Student: The target is the proteic killer suppression protein: MIISITHKGLRQFWENDDPSLLPTAYIEKIRRILYLLNHQSPLRELQLLRRYRLHRLTGNLEDYWSLHITPNYRIIFRIVDDDVHLVNFLDYHNKKSKL

The starting nanobody, numbered sequentially along its chain, is: QVQLVETGGGLVQAGGSLRLSCAASGNIDRIIIMGWFRQAPGKQRELVAAITRGGYAIYADSVKGRFTISRDNTKGSVYLQMNSLKPEDTAVYYCAAVAYDSSGIPAKYWGRGTQVTVSS

Tutor: All structures and binding effects here are computed, not measured.

Student: What happens with Asp29Ser, Thr52Trp and Ile58Asn? CDR1's Asp29 has no steady contact. In CDR2, Thr52 touches target Trp14, and Ile58 touches target Trp14, Tyr35 and Asn38.

Tutor: A large predicted loss, with no reliable pose. Tryptophan may crowd position 52, but the changes cannot be separated.

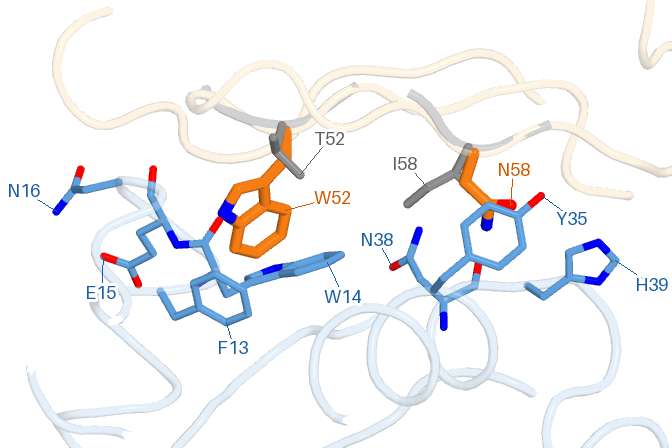
Ile58Asn and Thr52Trp overlaid on the earlier pose near target Trp14, Tyr35 and Asn38, with old side chains gray, new ones orange and target residues blue. Each close-up shows one of several predicted models, with close polar atoms joined by dashes; only those that persist from model to model count as bonds in the text.

Student: What about Ile32Lys, Ile33Asn and Ala107Gly? In CDR1, Ile32 meets target Glu15, and Ile33 meets target Met1 and Trp14. CDR3's Ala107 has no steady partner.

Tutor: The predicted loss is large. Lys32 forms no salt bridge with Glu15, Asn33 loses Met1, and binder Arg53 releases target Asn16. No single change can be blamed.

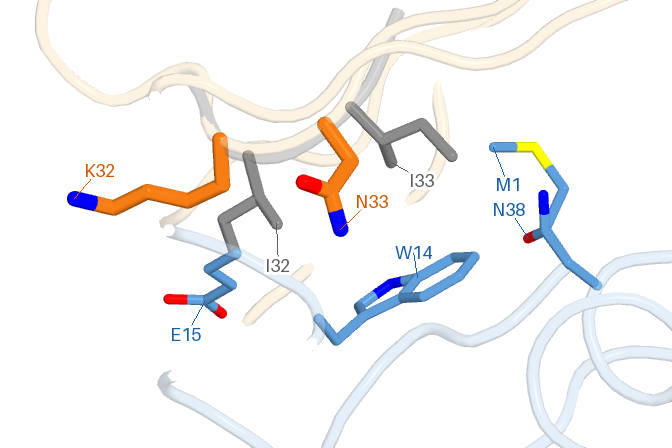
Ile33Asn and Ile32Lys with target Met1, Trp14 and Glu15.

Student: And Ile33Gln alone, where isoleucine rests against target Met1 and Trp14?

Tutor: That brings a predicted gain and becomes the baseline. Glutamine keeps Met1 and hydrogen-bonds to target Asn38 and the Ile2 backbone, probably satisfying polar groups that isoleucine cannot.

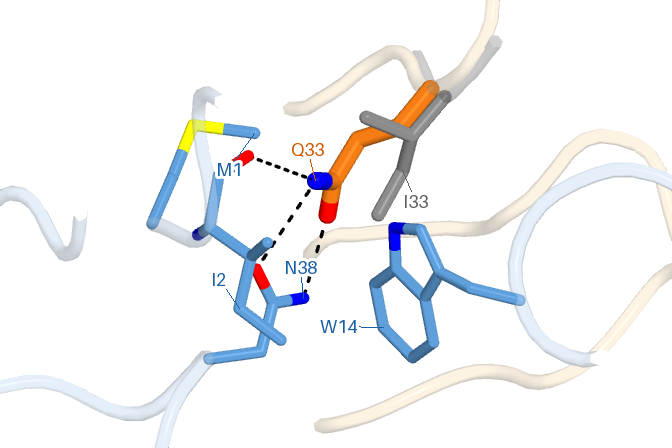
Ile33Gln with target Met1, Ile2, Trp14 and Asn38.

Student: How does Ile58Thr fare? Ile58 now lies against target Tyr35, Asn38 and His39.

Tutor: It carries forward with a predicted gain. Threonine keeps that packing and adds a hydrogen bond to Asn38, so a compact, branched polar residue seems to suit. Binder Arg53 also gains a salt bridge to target Glu15, and binder Gly54 a backbone bond to it.

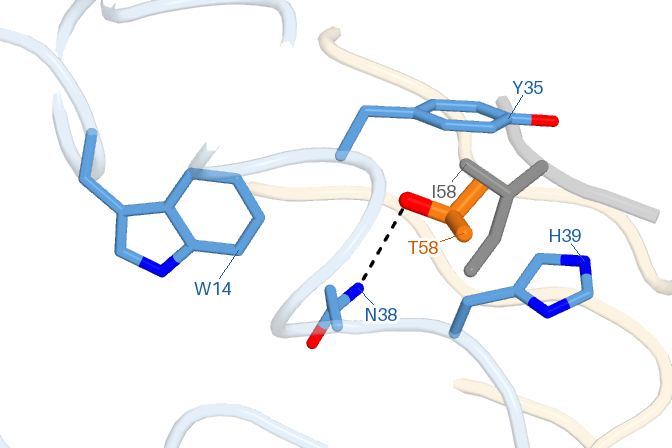
Ile58Thr with target Tyr35, Asn38 and His39.

Student: Consider Ile32Tyr, Thr52Phe and Lys108Asn. Ile32 touches target Glu15 and Thr52 target Trp14, while CDR3's Lys108 meets target Ile3 and pairs with Asp83.

Tutor: The candidate shows a large predicted loss and no dependable pose. Added bulk or removal of the salt bridge could be responsible.

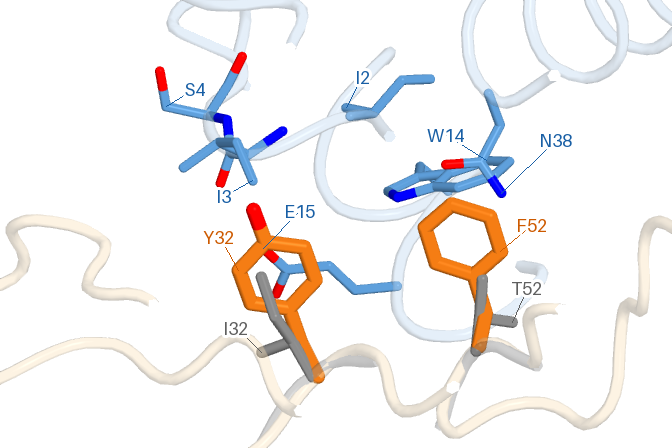
Ile32Tyr and Thr52Phe overlaid on the earlier pose near target Trp14 and Glu15.

Student: Does Ala107Leu matter, given that alanine makes no steady contact?

Tutor: Predicted binding is about the same, so the baseline stays. Leucine finds no partner either.

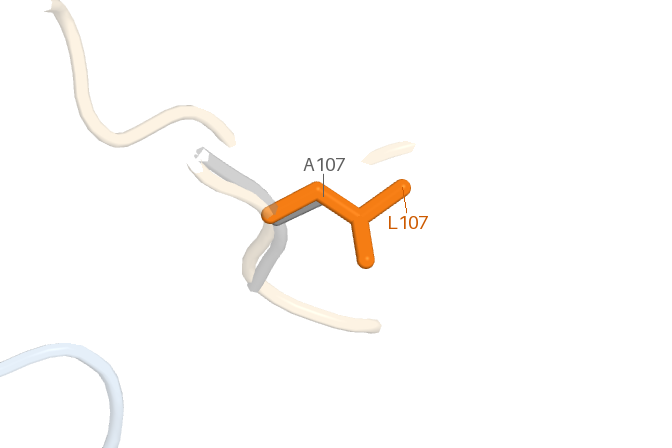
Ala107Leu, with no target residue close enough to show.

Student: And Ala57Thr in CDR2, where alanine grazes target Tyr35?

Tutor: The prediction hardly moves, and Ala57 stays. Threonine also just brushes Tyr35, suggesting a peripheral position.

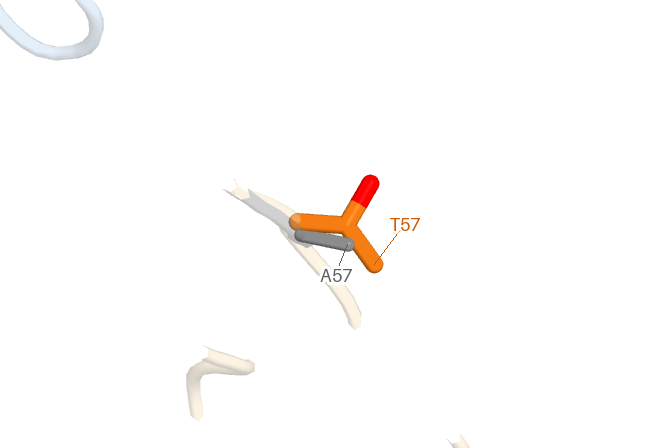
Ala57Thr, with no target residue near enough to draw.

Student: What of Arg53Gly, Gly54Lys and Tyr59Trp in CDR2? Arg53 bonds to target Glu15 and Asn16, Gly54 to Glu15's backbone, and Tyr59's backbone to target Tyr35 and His39.

Tutor: They are predicted to be neutral and are not kept. Gly53 loses its partners, Lys54 leans on target Asn16 and Asp17, and Trp59 retains the His39 bond. New packing may offset the missing bonds.

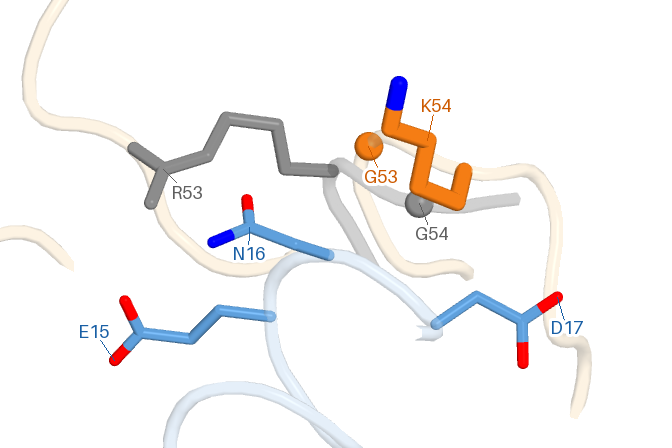
Gly54Lys and Arg53Gly with target Glu15, Asn16 and Asp17.

Student: Suppose we take Gln33Asn. Glutamine touches target Met1 and bonds to Ile2's backbone and Asn38.

Tutor: A predicted loss follows. Asparagine keeps those contacts, but binder Arg53 and Gly54 lose their bonds to target Glu15. Perhaps the shorter side chain shifts the nanobody to reach its partners.

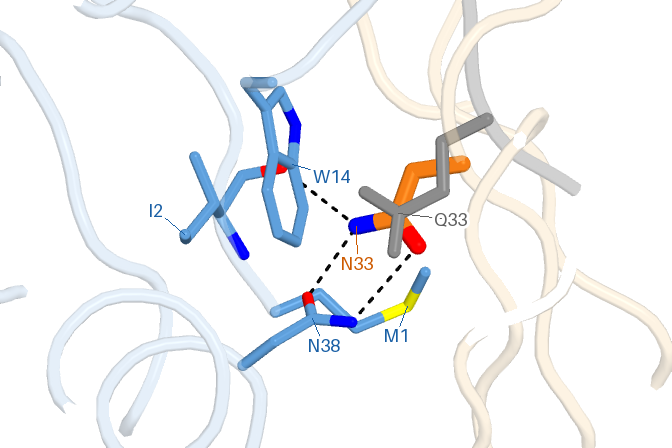
Gln33Asn with target Met1, Ile2 and Asn38.

Student: How about Gly54Val, where glycine bonds backbone to backbone with target Glu15?

Tutor: With no clear predicted difference, glycine stays. Valine trades that bond for packing against target Asn16 and Asp17, apparently an even exchange.

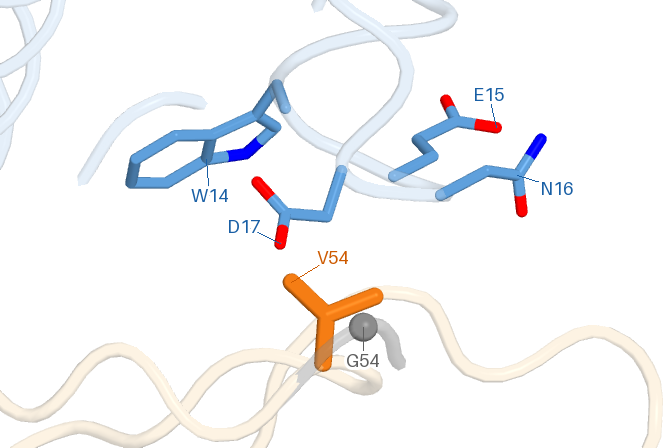
Gly54Val with target Glu15, Asn16 and Asp17.

Student: And Tyr59Val? Tyrosine's backbone bonds to target Tyr35 and His39.

Tutor: Predicted binding holds level, leaving the baseline in place. Valine keeps only the Tyr35 bond. Since this position binds through its backbone, the ring probably matters little.

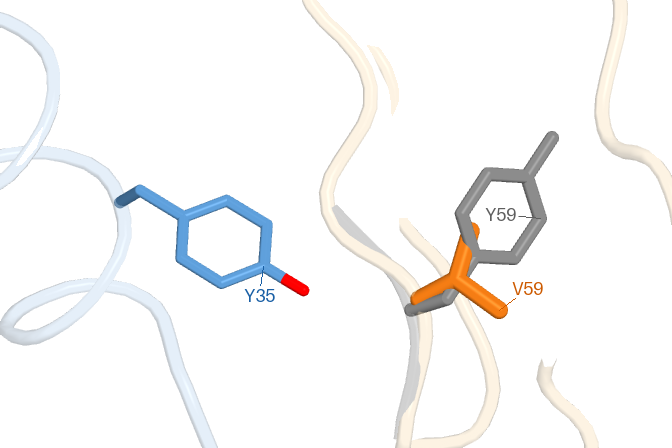
Tyr59Val with target Tyr35.

Student: Next are Ile32Val, Tyr56His and Asp101Thr. Ile32 touches target Glu15, CDR2's Tyr56 meets target Trp14, Arg31 and Tyr35, and CDR3's Asp101 has no steady contact.

Tutor: Together they give a predicted gain and form the new baseline. Val32 keeps Glu15, and Thr101 has no partner. His56 nestles among target Phe13, Trp14, Asp17 and Arg31, hydrogen-bonding to Asp17 and Phe13's backbone. Binder Thr52 gains a bond to Trp14's backbone. The smaller polar ring plausibly helps, though its effect is not isolated.

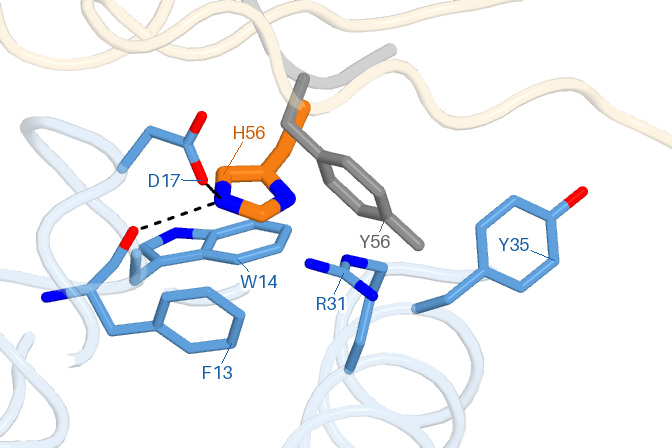
Tyr56His with target Phe13, Trp14, Asp17 and Arg31.

Student: What does Thr52Val do? Threonine touches target Trp14 and bonds to its backbone.

Tutor: It produces a predicted loss. Valine keeps the packing but cannot make the bond, and binder His56 loses target Asp17. With the shapes so similar, the hydroxyl is probably what counts.

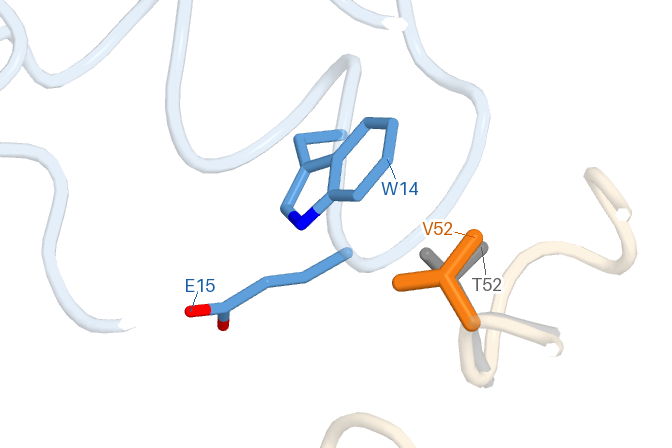
Thr52Val with target Trp14 and Glu15.

Student: Take Val32Thr, Gln33Leu and His56Ile. Val32 meets target Glu15, Gln33 engages target Met1, Ile2 and Asn38, and His56 engages target Phe13, Trp14, Asp17 and Arg31.

Tutor: Here the predicted loss is large. Thr32 keeps Glu15, but Leu33 retains only Met1 and Ile56 only Trp14. Losing hydrogen bonds at both sites is the likely cost, in unknown shares.

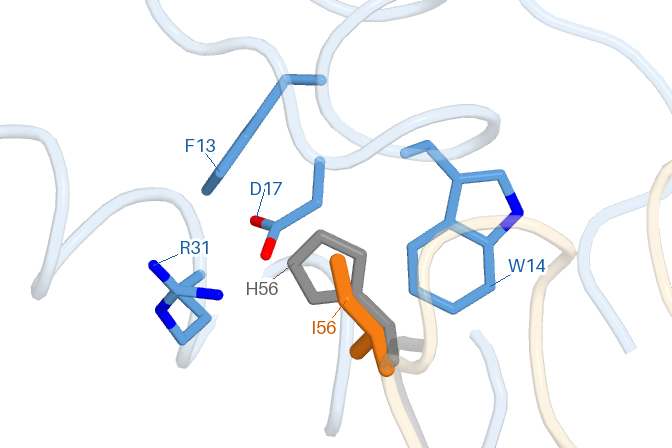
His56Ile with target Phe13, Trp14, Asp17 and Arg31.

Student: And Gln33Phe alone, replacing the amide that engages target Met1, Ile2 and Asn38?

Tutor: That causes a large predicted loss. The ring touches Met1 and Asn38 without hydrogen bonding, and binder His56 loses target Phe13 and Trp14. Its bulk may displace CDR2.

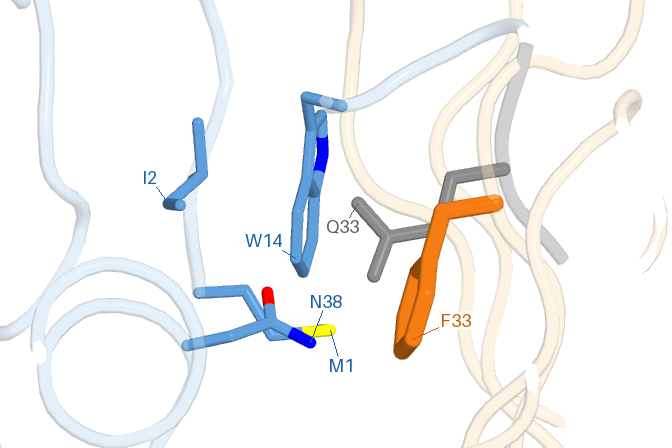
Gln33Phe with target Met1, Ile2, Trp14 and Asn38.

Student: What about Val32Tyr, His56Tyr and Thr58Met? Val32 touches target Glu15, His56 bonds to target Phe13 and Asp17, and Thr58 bonds to target Asn38 beside Tyr35 and His39.

Tutor: The candidate shows a predicted loss. Tyr32 gains a bond to target Ile3's backbone, but Tyr56 and Met58 merely pack, both against target Trp14 and Tyr35 among others. The lost hydrogen bonds probably outweigh the new one.

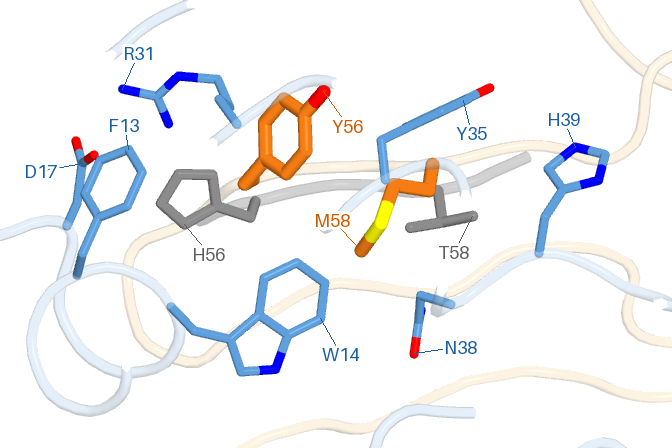
His56Tyr and Thr58Met with target Phe13, Trp14, Asp17, Tyr35 and Asn38.

Student: And Ala50Gly in CDR2, where alanine lightly touches target Met1 and Asn38?

Tutor: The prediction is essentially unchanged, so alanine stays. Glycine still skims Asn38, suggesting the methyl adds little.

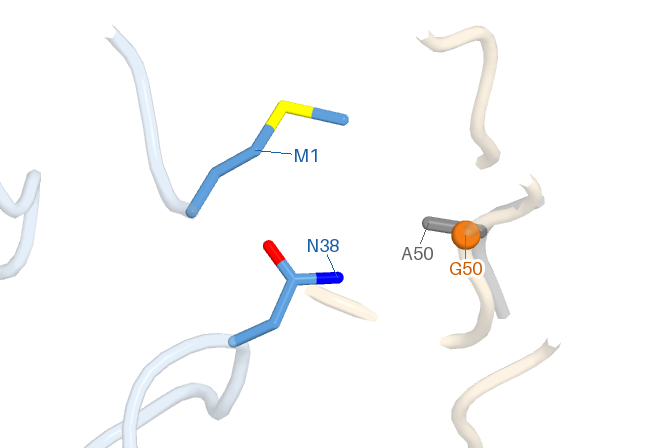
Ala50Gly with target Met1 and Asn38.

Student: Which design comes out best?

Tutor: The one carrying Ile32Val, Ile33Gln, Tyr56His, Ile58Thr and Asp101Thr, with a confidently modelled interface and a large predicted gain over the start: QVQLVETGGGLVQAGGSLRLSCAASGNIDRIVQMGWFRQAPGKQRELVAAITRGGHATYADSVKGRFTISRDNTKGSVYLQMNSLKPEDTAVYYCAAVAYTSSGIPAKYWGRGTQVTVSS

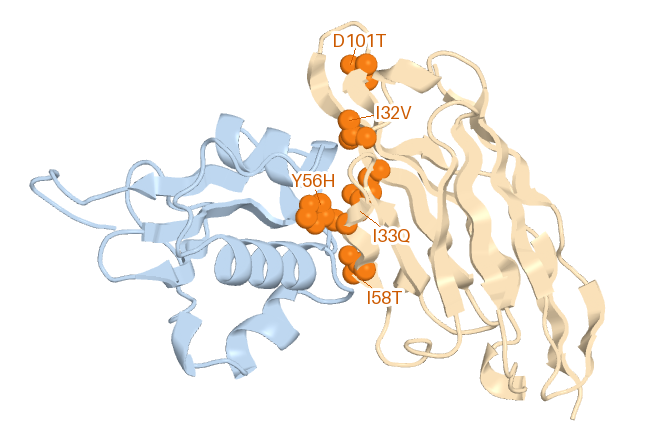
The final complex, with the target pale blue, the binder pale orange and changed side chains as orange spheres.

Student: So what does this target want from a binder?

Tutor: The predictions favor polar side chains of well-matched size. Binder position 33 prefers glutamine, reaching target Asn38 and Ile2's backbone. Threonine suits 52, against target Trp14, and 58, against target Asn38. Histidine at 56 fits between target Phe13 and Asp17, though its support comes from combined changes.

Binder Phe37, Leu47, Val98, Tyr100 and Pro106 supply further packing but are never varied, and the salt bridge from binder Lys108 to target Asp83 is never tested alone. Binder positions 50, 54, 57, 59 and 107 tolerate the changes tried. The predictions argue against shortening Gln33, replacing these hydrogen-bonding side chains with hydrophobic ones, and placing large rings at 33 or, less certainly, 52.